Varying a minibinder against leucine-responsive regulatory protein

Target, leucine-responsive regulatory protein from Eubacteriales: MTKKEKLVDLLRQDARLSNEQLAAMLDTSADDVAAMIAELEKSGMIIGYTAIINEEEFDRNSVCAFIEVRVSPEIQCGYDDVAAVIAQYDEVSSVYLMSGGYDLAVTIKGTNLRDVAMFVTDRLAPLGGVLSTTTHFILHRYKEKDKMFLKNTDERSLVSP

Starting minibinder: SPDEEFARDIARRIRETLERYAKNPFIVEIRPGDVVYVKLAASEFSLILDLLSNRMIIVIENKAGIVTVRIKRLPN

Predicted complex (target, then binder):
Amino acid sequence: MTKKEKLVDLLRQDARLSNEQLAAMLDTSADDVAAMIAELEKSGMIIGYTAIINEEEFDRNSVCAFIEVRVSPEIQCGYDDVAAVIAQYDEVSSVYLMSGGYDLAVTIKGTNLRDVAMFVTDRLAPLGGVLSTTTHFILHRYKEKDKMFLKNTDERSLVSP
Amino acid sequence: SPDEEFARDIARRIRETLERYAKNPFIVEIRPGDVVYVKLAASEFSLILDLLSNRMIIVIENKAGIVTVRIKRLPN
């Protein structure tokens, strides 16, 4: 396993590790770590950094949906063009090409059920190349991006003396 | 049962709304497992959106200008 591969694995676990901590773990200098991180970012190996938010705790009214998209087989430009159009919407948080059952897996979020359902019906389903959509609402997240969501603290229980 | 009562209530409300306002054909049924099954024109889907909530289990299919909704009670 290369030093860059080890660095990536450490950042998978905790991207808030300092260059000094990473250097100590990799038996190298902080300058070497900084250069490797800059290279990984510039090359596109590291796409970005973000906090993983427990949306149910942050905003109980928010709605997330998982959508199966079936693409017309007659689209000559294929799945990539449909996926690229879908990916441009700010409401869309992920787009995946699937190996079977349906063609694209799309996740979206919105402020309420009405907005999410209307986005799918008015914006997503009518897109050229989209044959059909099936929308499932995500009721609860247990684990995402290797992080557990099991700490479901009821805010009402926090106000009970 | 609470599932059966929920299905009857939501199906009744959806049916009443669509009977009053829909201009295109629709279907409202209760299927095995106390699942409320609705088919309607996609252009009229907004008529029933206010009857849906995140306190329900909902699946929505869009195909060929028809929306199919399956609704079930979310257990407590």

Every structure and outcome here came from computer prediction, with nothing measured at the bench.

The first variant combined S46D and S53I and was predicted to destabilize the complex greatly. Binder S46, in the second helix, had rested against target M118, while loop residue S53 grazed target L113. The variant could not be placed reliably, and neither mutation could be singled out.

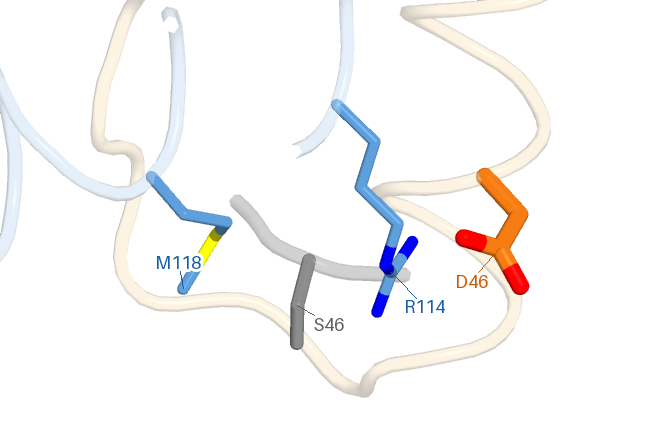
S46D overlaid on the earlier pose near target R114 and M118, with the old side chain gray, the new one orange and target residues blue. These views use one predicted model apiece and draw its polar contacts as dashes; the text follows the consensus of the predictions, so the two can differ.

D50L with S53T was also predicted to be strongly destabilizing. Binder D50 had formed a salt bridge with target R114, which leucine cannot do. That loss may have mattered, but the binding mode became uncertain and position 53 had changed too.

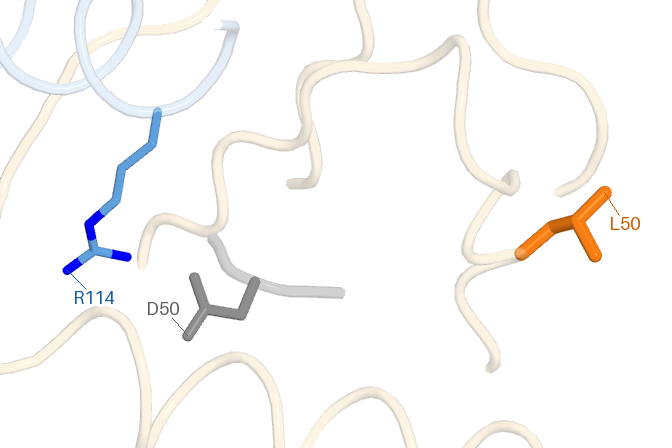
D50L overlaid on the earlier pose beside target R114.

For L52W with S53W, the prediction was again severe destabilization. Both loop residues had only brushed target L113. Adjacent tryptophans may have been too bulky there, although no dependable pose emerged to show it.

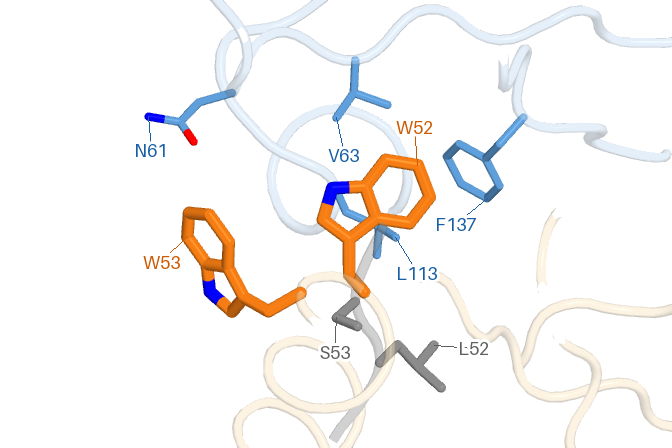
L52W and S53W overlaid on the earlier pose near target N61, V63, L113 and F137.

K63P with A64V was predicted to destabilize the complex. Binder K63, in the third strand, had lain against target S132, with A64 just reaching target L131. Neither replacement held a lasting contact, though binder E61 gained contact with target T134 and binder N62 a hydrogen bond to target T121. Proline, lacking a backbone NH, may have disturbed the strand's end.

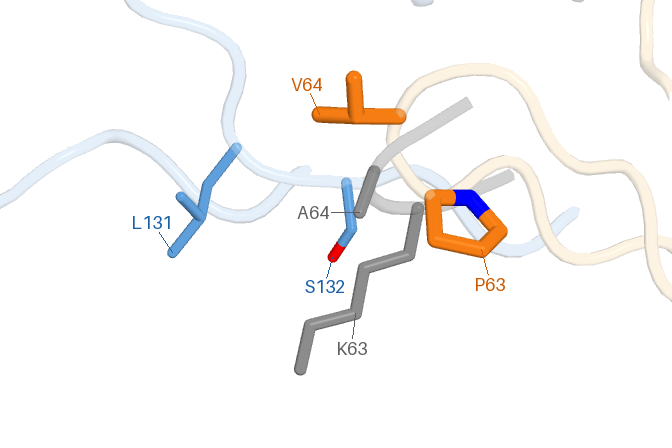
K63P and A64V near target L131 and S132.

Pairing L49F with N54I brought a large predicted destabilization. Binder L49 had nestled against R114 and M118 on the target's helix, while loop residue N54 skimmed target R60 and L113. An aromatic ring might have crowded the helix, but without a credible pose the cause remained open.

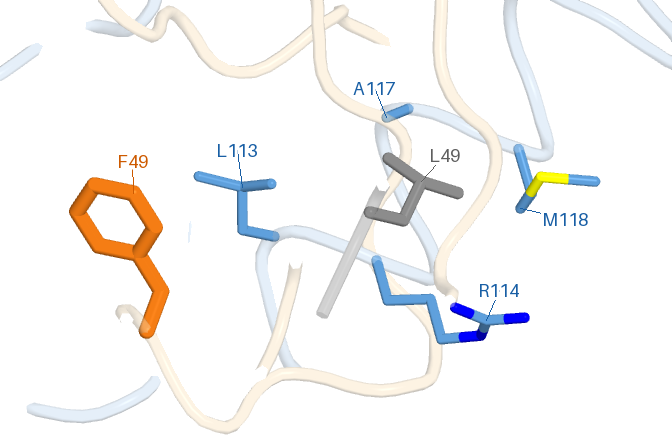
L49F overlaid on the earlier pose among target L113, R114, A117 and M118.

D50N alone was predicted to stabilize the complex and became the current lead. The salt bridge to target R114 gave way to a hydrogen bond, and binder S46 lost contact with target M118. A neutral polar partner apparently suited the arginine, though these contacts did not explain the gain.

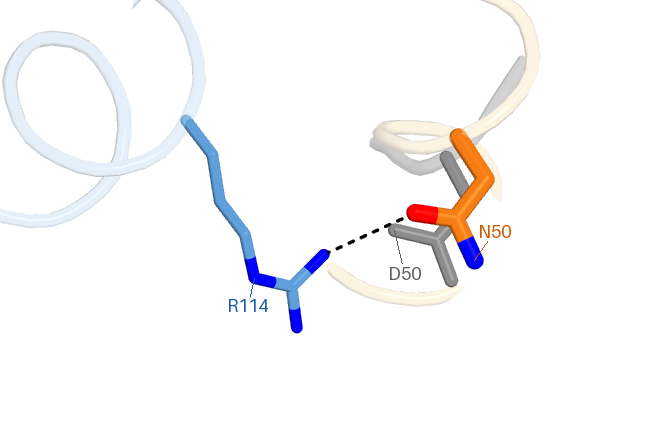
D50N beside target R114.

I58T with V67F was predicted to destabilize the complex sharply. Binder I58 had leaned on target F137, whereas the smaller, polar threonine only grazed target H136. In the fourth strand, F67 pressed against target V120 and T121, and binder L49 and N54 found new partners. However, binder F45, L49 and N62 lost target T121, M118 and A125, respectively, suggesting an unfavorable shift across the interface.

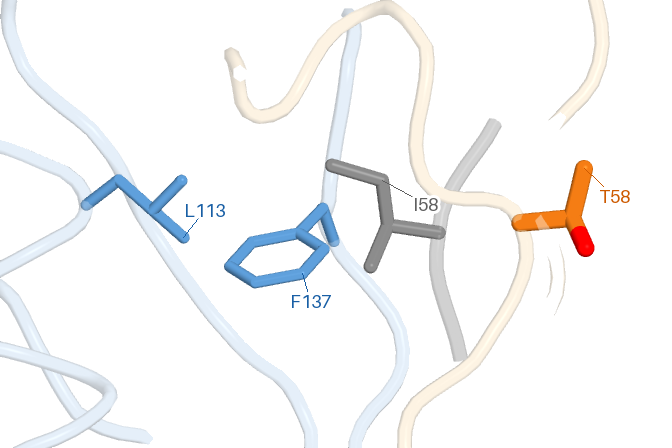
I58T near target L113 and F137.

Strong destabilization was likewise predicted for E61R with N62S. Binder E61 had lightly touched target T133 and T134, while N62 met target A125 and formed a backbone hydrogen bond with T133. Charge reversal or the shorter side chain could have upset this strand pairing, but the variant had no trustworthy pose.

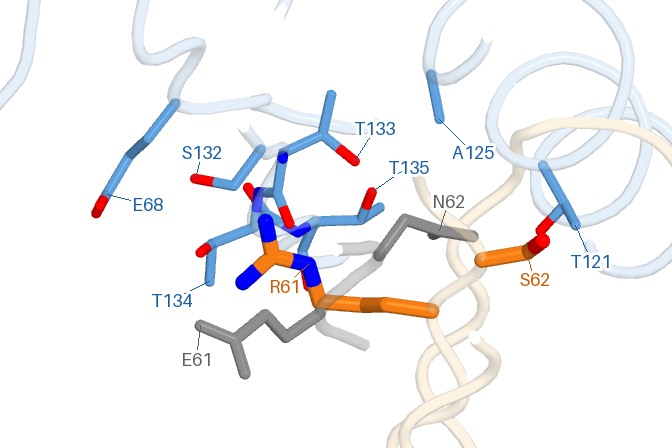
N62S and E61R overlaid on the earlier pose near target E68, T121, A125 and S132 through T135.

F45L with T68I was predicted to stabilize the complex, and both mutations entered the current lead. Binder F45 had covered target A117 and T121, whereas leucine scarcely reached T121. Position 68 made no persistent target contact either way. Binder S46 regained target M118 and added a backbone hydrogen bond to target R114, while binder L49 reached target A117. The smaller residue at 45 may have let the helices settle together, though its effect was not isolated.

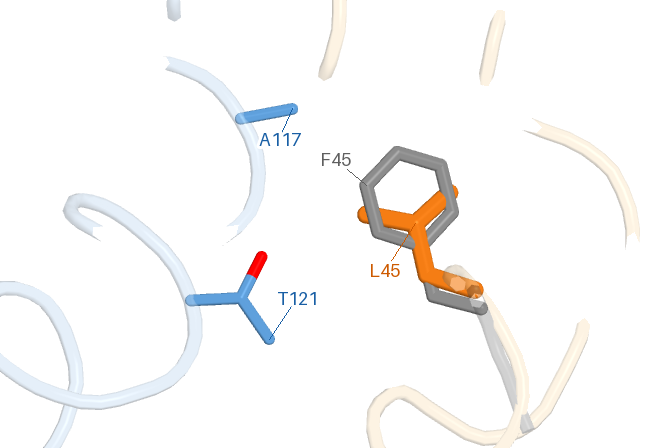
F45L near target A117 and T121.

Next, N50D with N54M was predicted to stabilize the complex, and this variant became the current lead. Aspartate restored the salt bridge to target R114. Binder N54 had only skirted target L113 and L139, but methionine lay against target V63, L113 and F137. Its flexible, nonpolar chain plausibly suited that hydrophobic patch, although the two mutations were not separated.

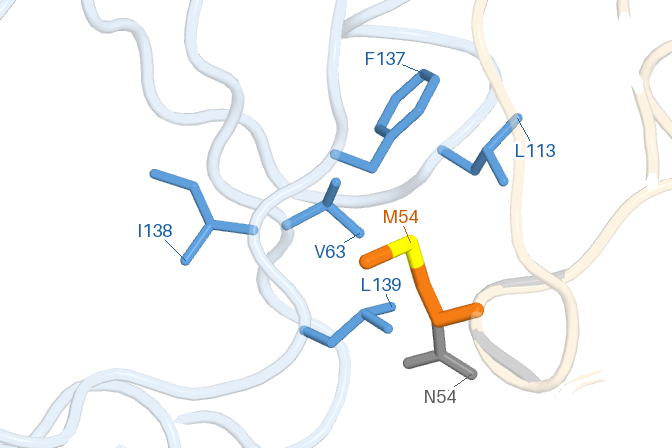
N54M among target V63, L113, F137, I138 and L139.

S46T with I60N was predicted to be heavily destabilizing. Binder S46 had sat against target R114 and M118, while I60 touched target F137 and hydrogen-bonded through its backbone to target T135. Branching at 46 or a polar amide in a greasy site could have been responsible, but the arrangement was too uncertain to tell.

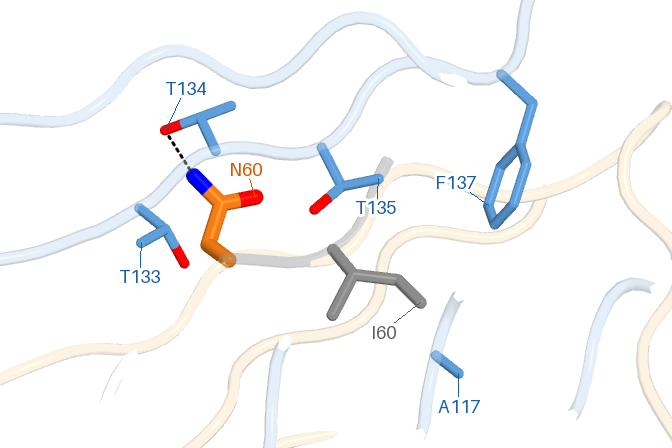
I60N near target A117, T133, T134, T135 and F137.

L49W with E61N also gave a large predicted destabilization and no reliable placement. Binder L49 had fitted against target R114, A117 and M118, and E61 against target T134. Together with the L49F variant, this suggested little room for aromatics at 49, though both carried a second mutation.

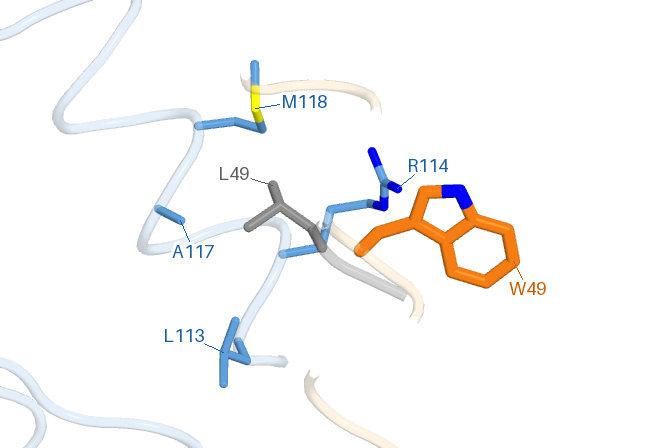
L49W overlaid on the earlier pose among target L113, R114, A117 and M118.

I60M left predicted stability essentially unchanged and was not carried forward. Methionine kept the backbone bond to target T135 but traded target F137 for A117, V120 and T135. Binder L45 and N62 also engaged target T121. One nonpolar side chain seemed able to stand in for another here.

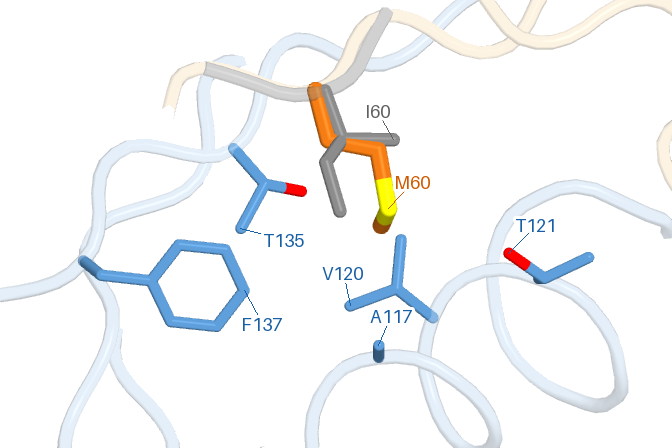
I60M among target A117, V120, T121, T135 and F137.

Combining S53Y and N62L was predicted to destabilize the complex severely. Binder S53 had been at the edge of target L113, and N62 had engaged target A125 and T133. Both small polar residues became larger and more hydrophobic, but no convincing pose showed which change mattered.

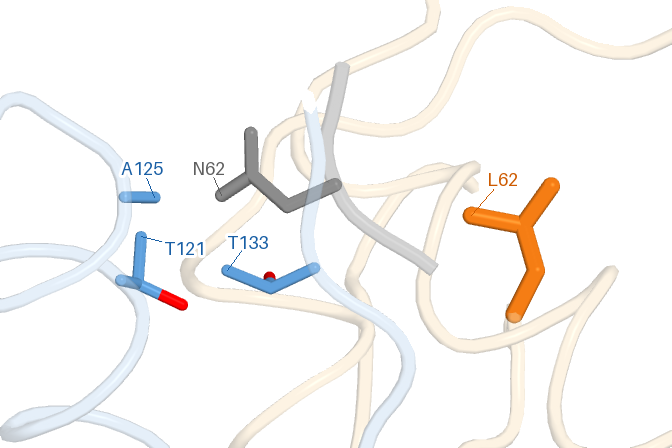
N62L overlaid on the earlier pose near target T121, A125 and T133.

With L45K and E61M, the predicted destabilization was again large. Binder L45 had hovered near target A117 and T121, and E61 had rested on target T134. Lysine may have put a charge between the helices, or the glutamate may have been needed; the pose was left unresolved.

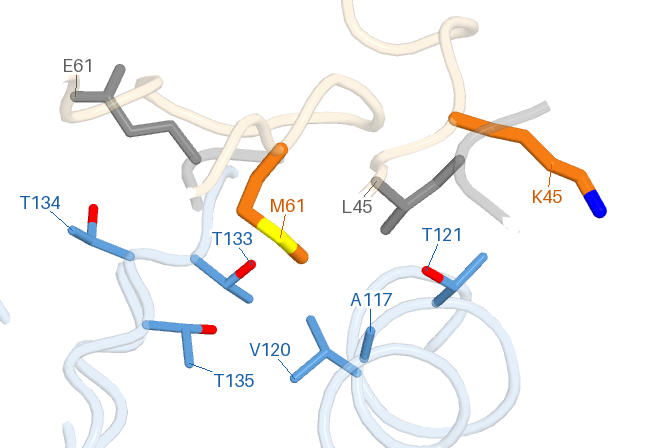
E61M and L45K overlaid on the earlier pose near target A117, V120, T121 and T133 through T135.

I58F alone was predicted to destabilize the complex. Phenylalanine retained target F137 and reached target L113, but binder M54 lost L113 and met target L139 instead. The ring seemed to compete with the methionine for the same patch.

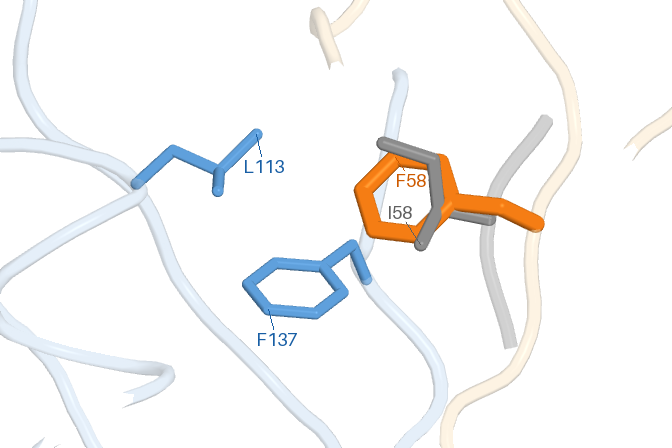
I58F beside target L113 and F137.

S46D alone made no appreciable difference to predicted stability and was not kept. Aspartate preserved the contact with target M118 and the backbone bond to target R114, adding a salt bridge to that arginine without evident benefit. This cast suspicion on S53I in the first variant, although the background had since changed.

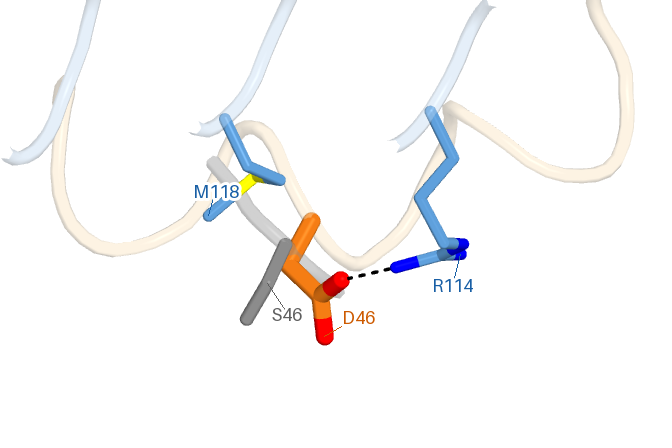
S46D beside target R114 and M118.

The best design was therefore the lead that emerged from N50D with N54M. It differed from the start by F45L, N54M and T68I, and was predicted to form a much more stable complex, with a confidently modelled interface.

Final minibinder: SPDEEFARDIARRIRETLERYAKNPFIVEIRPGDVVYVKLAASELSLILDLLSMRMIIVIENKAGIVIVRIKRLPN

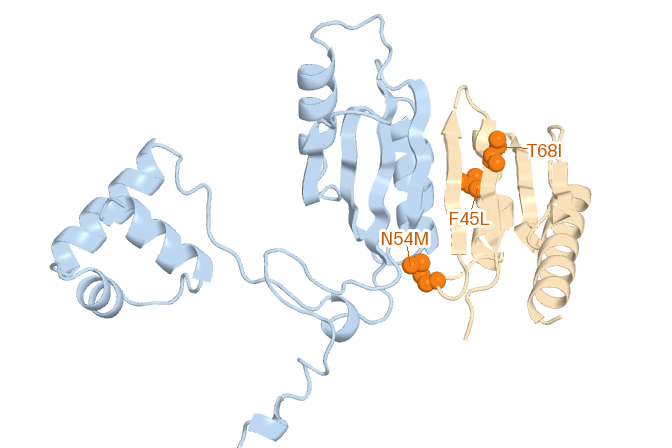
The final complex, with the target pale blue, the binder pale orange and side chains differing from the start as orange spheres.

The predictions favored a binder strand spanning residues 58 to 63, with backbone hydrogen bonds from positions 60 and 62 to target T135 and T133. Position 58 did best with isoleucine against target F137, and position 60 accepted isoleucine or methionine. On the binder's helix, they favored leucine at 49 against target R114, A117 and M118, serine or aspartate at 46, and aspartate or asparagine at 50 facing R114. Methionine at 54, covering target V63, L113 and F137, and leucine at 45 each arrived in a favorable pair of mutations.

The predictions disfavored phenylalanine at 58. Less certainly, because these changes came in pairs, they argued against aromatics at 49 and 52, polar residues at 58 and 60, lysine at 45, leucine at 50, proline at 63, and replacing binder S53, E61 or N62. Overall, they favored moderately sized nonpolar side chains around an intact strand pairing, with a polar partner for the target's R114.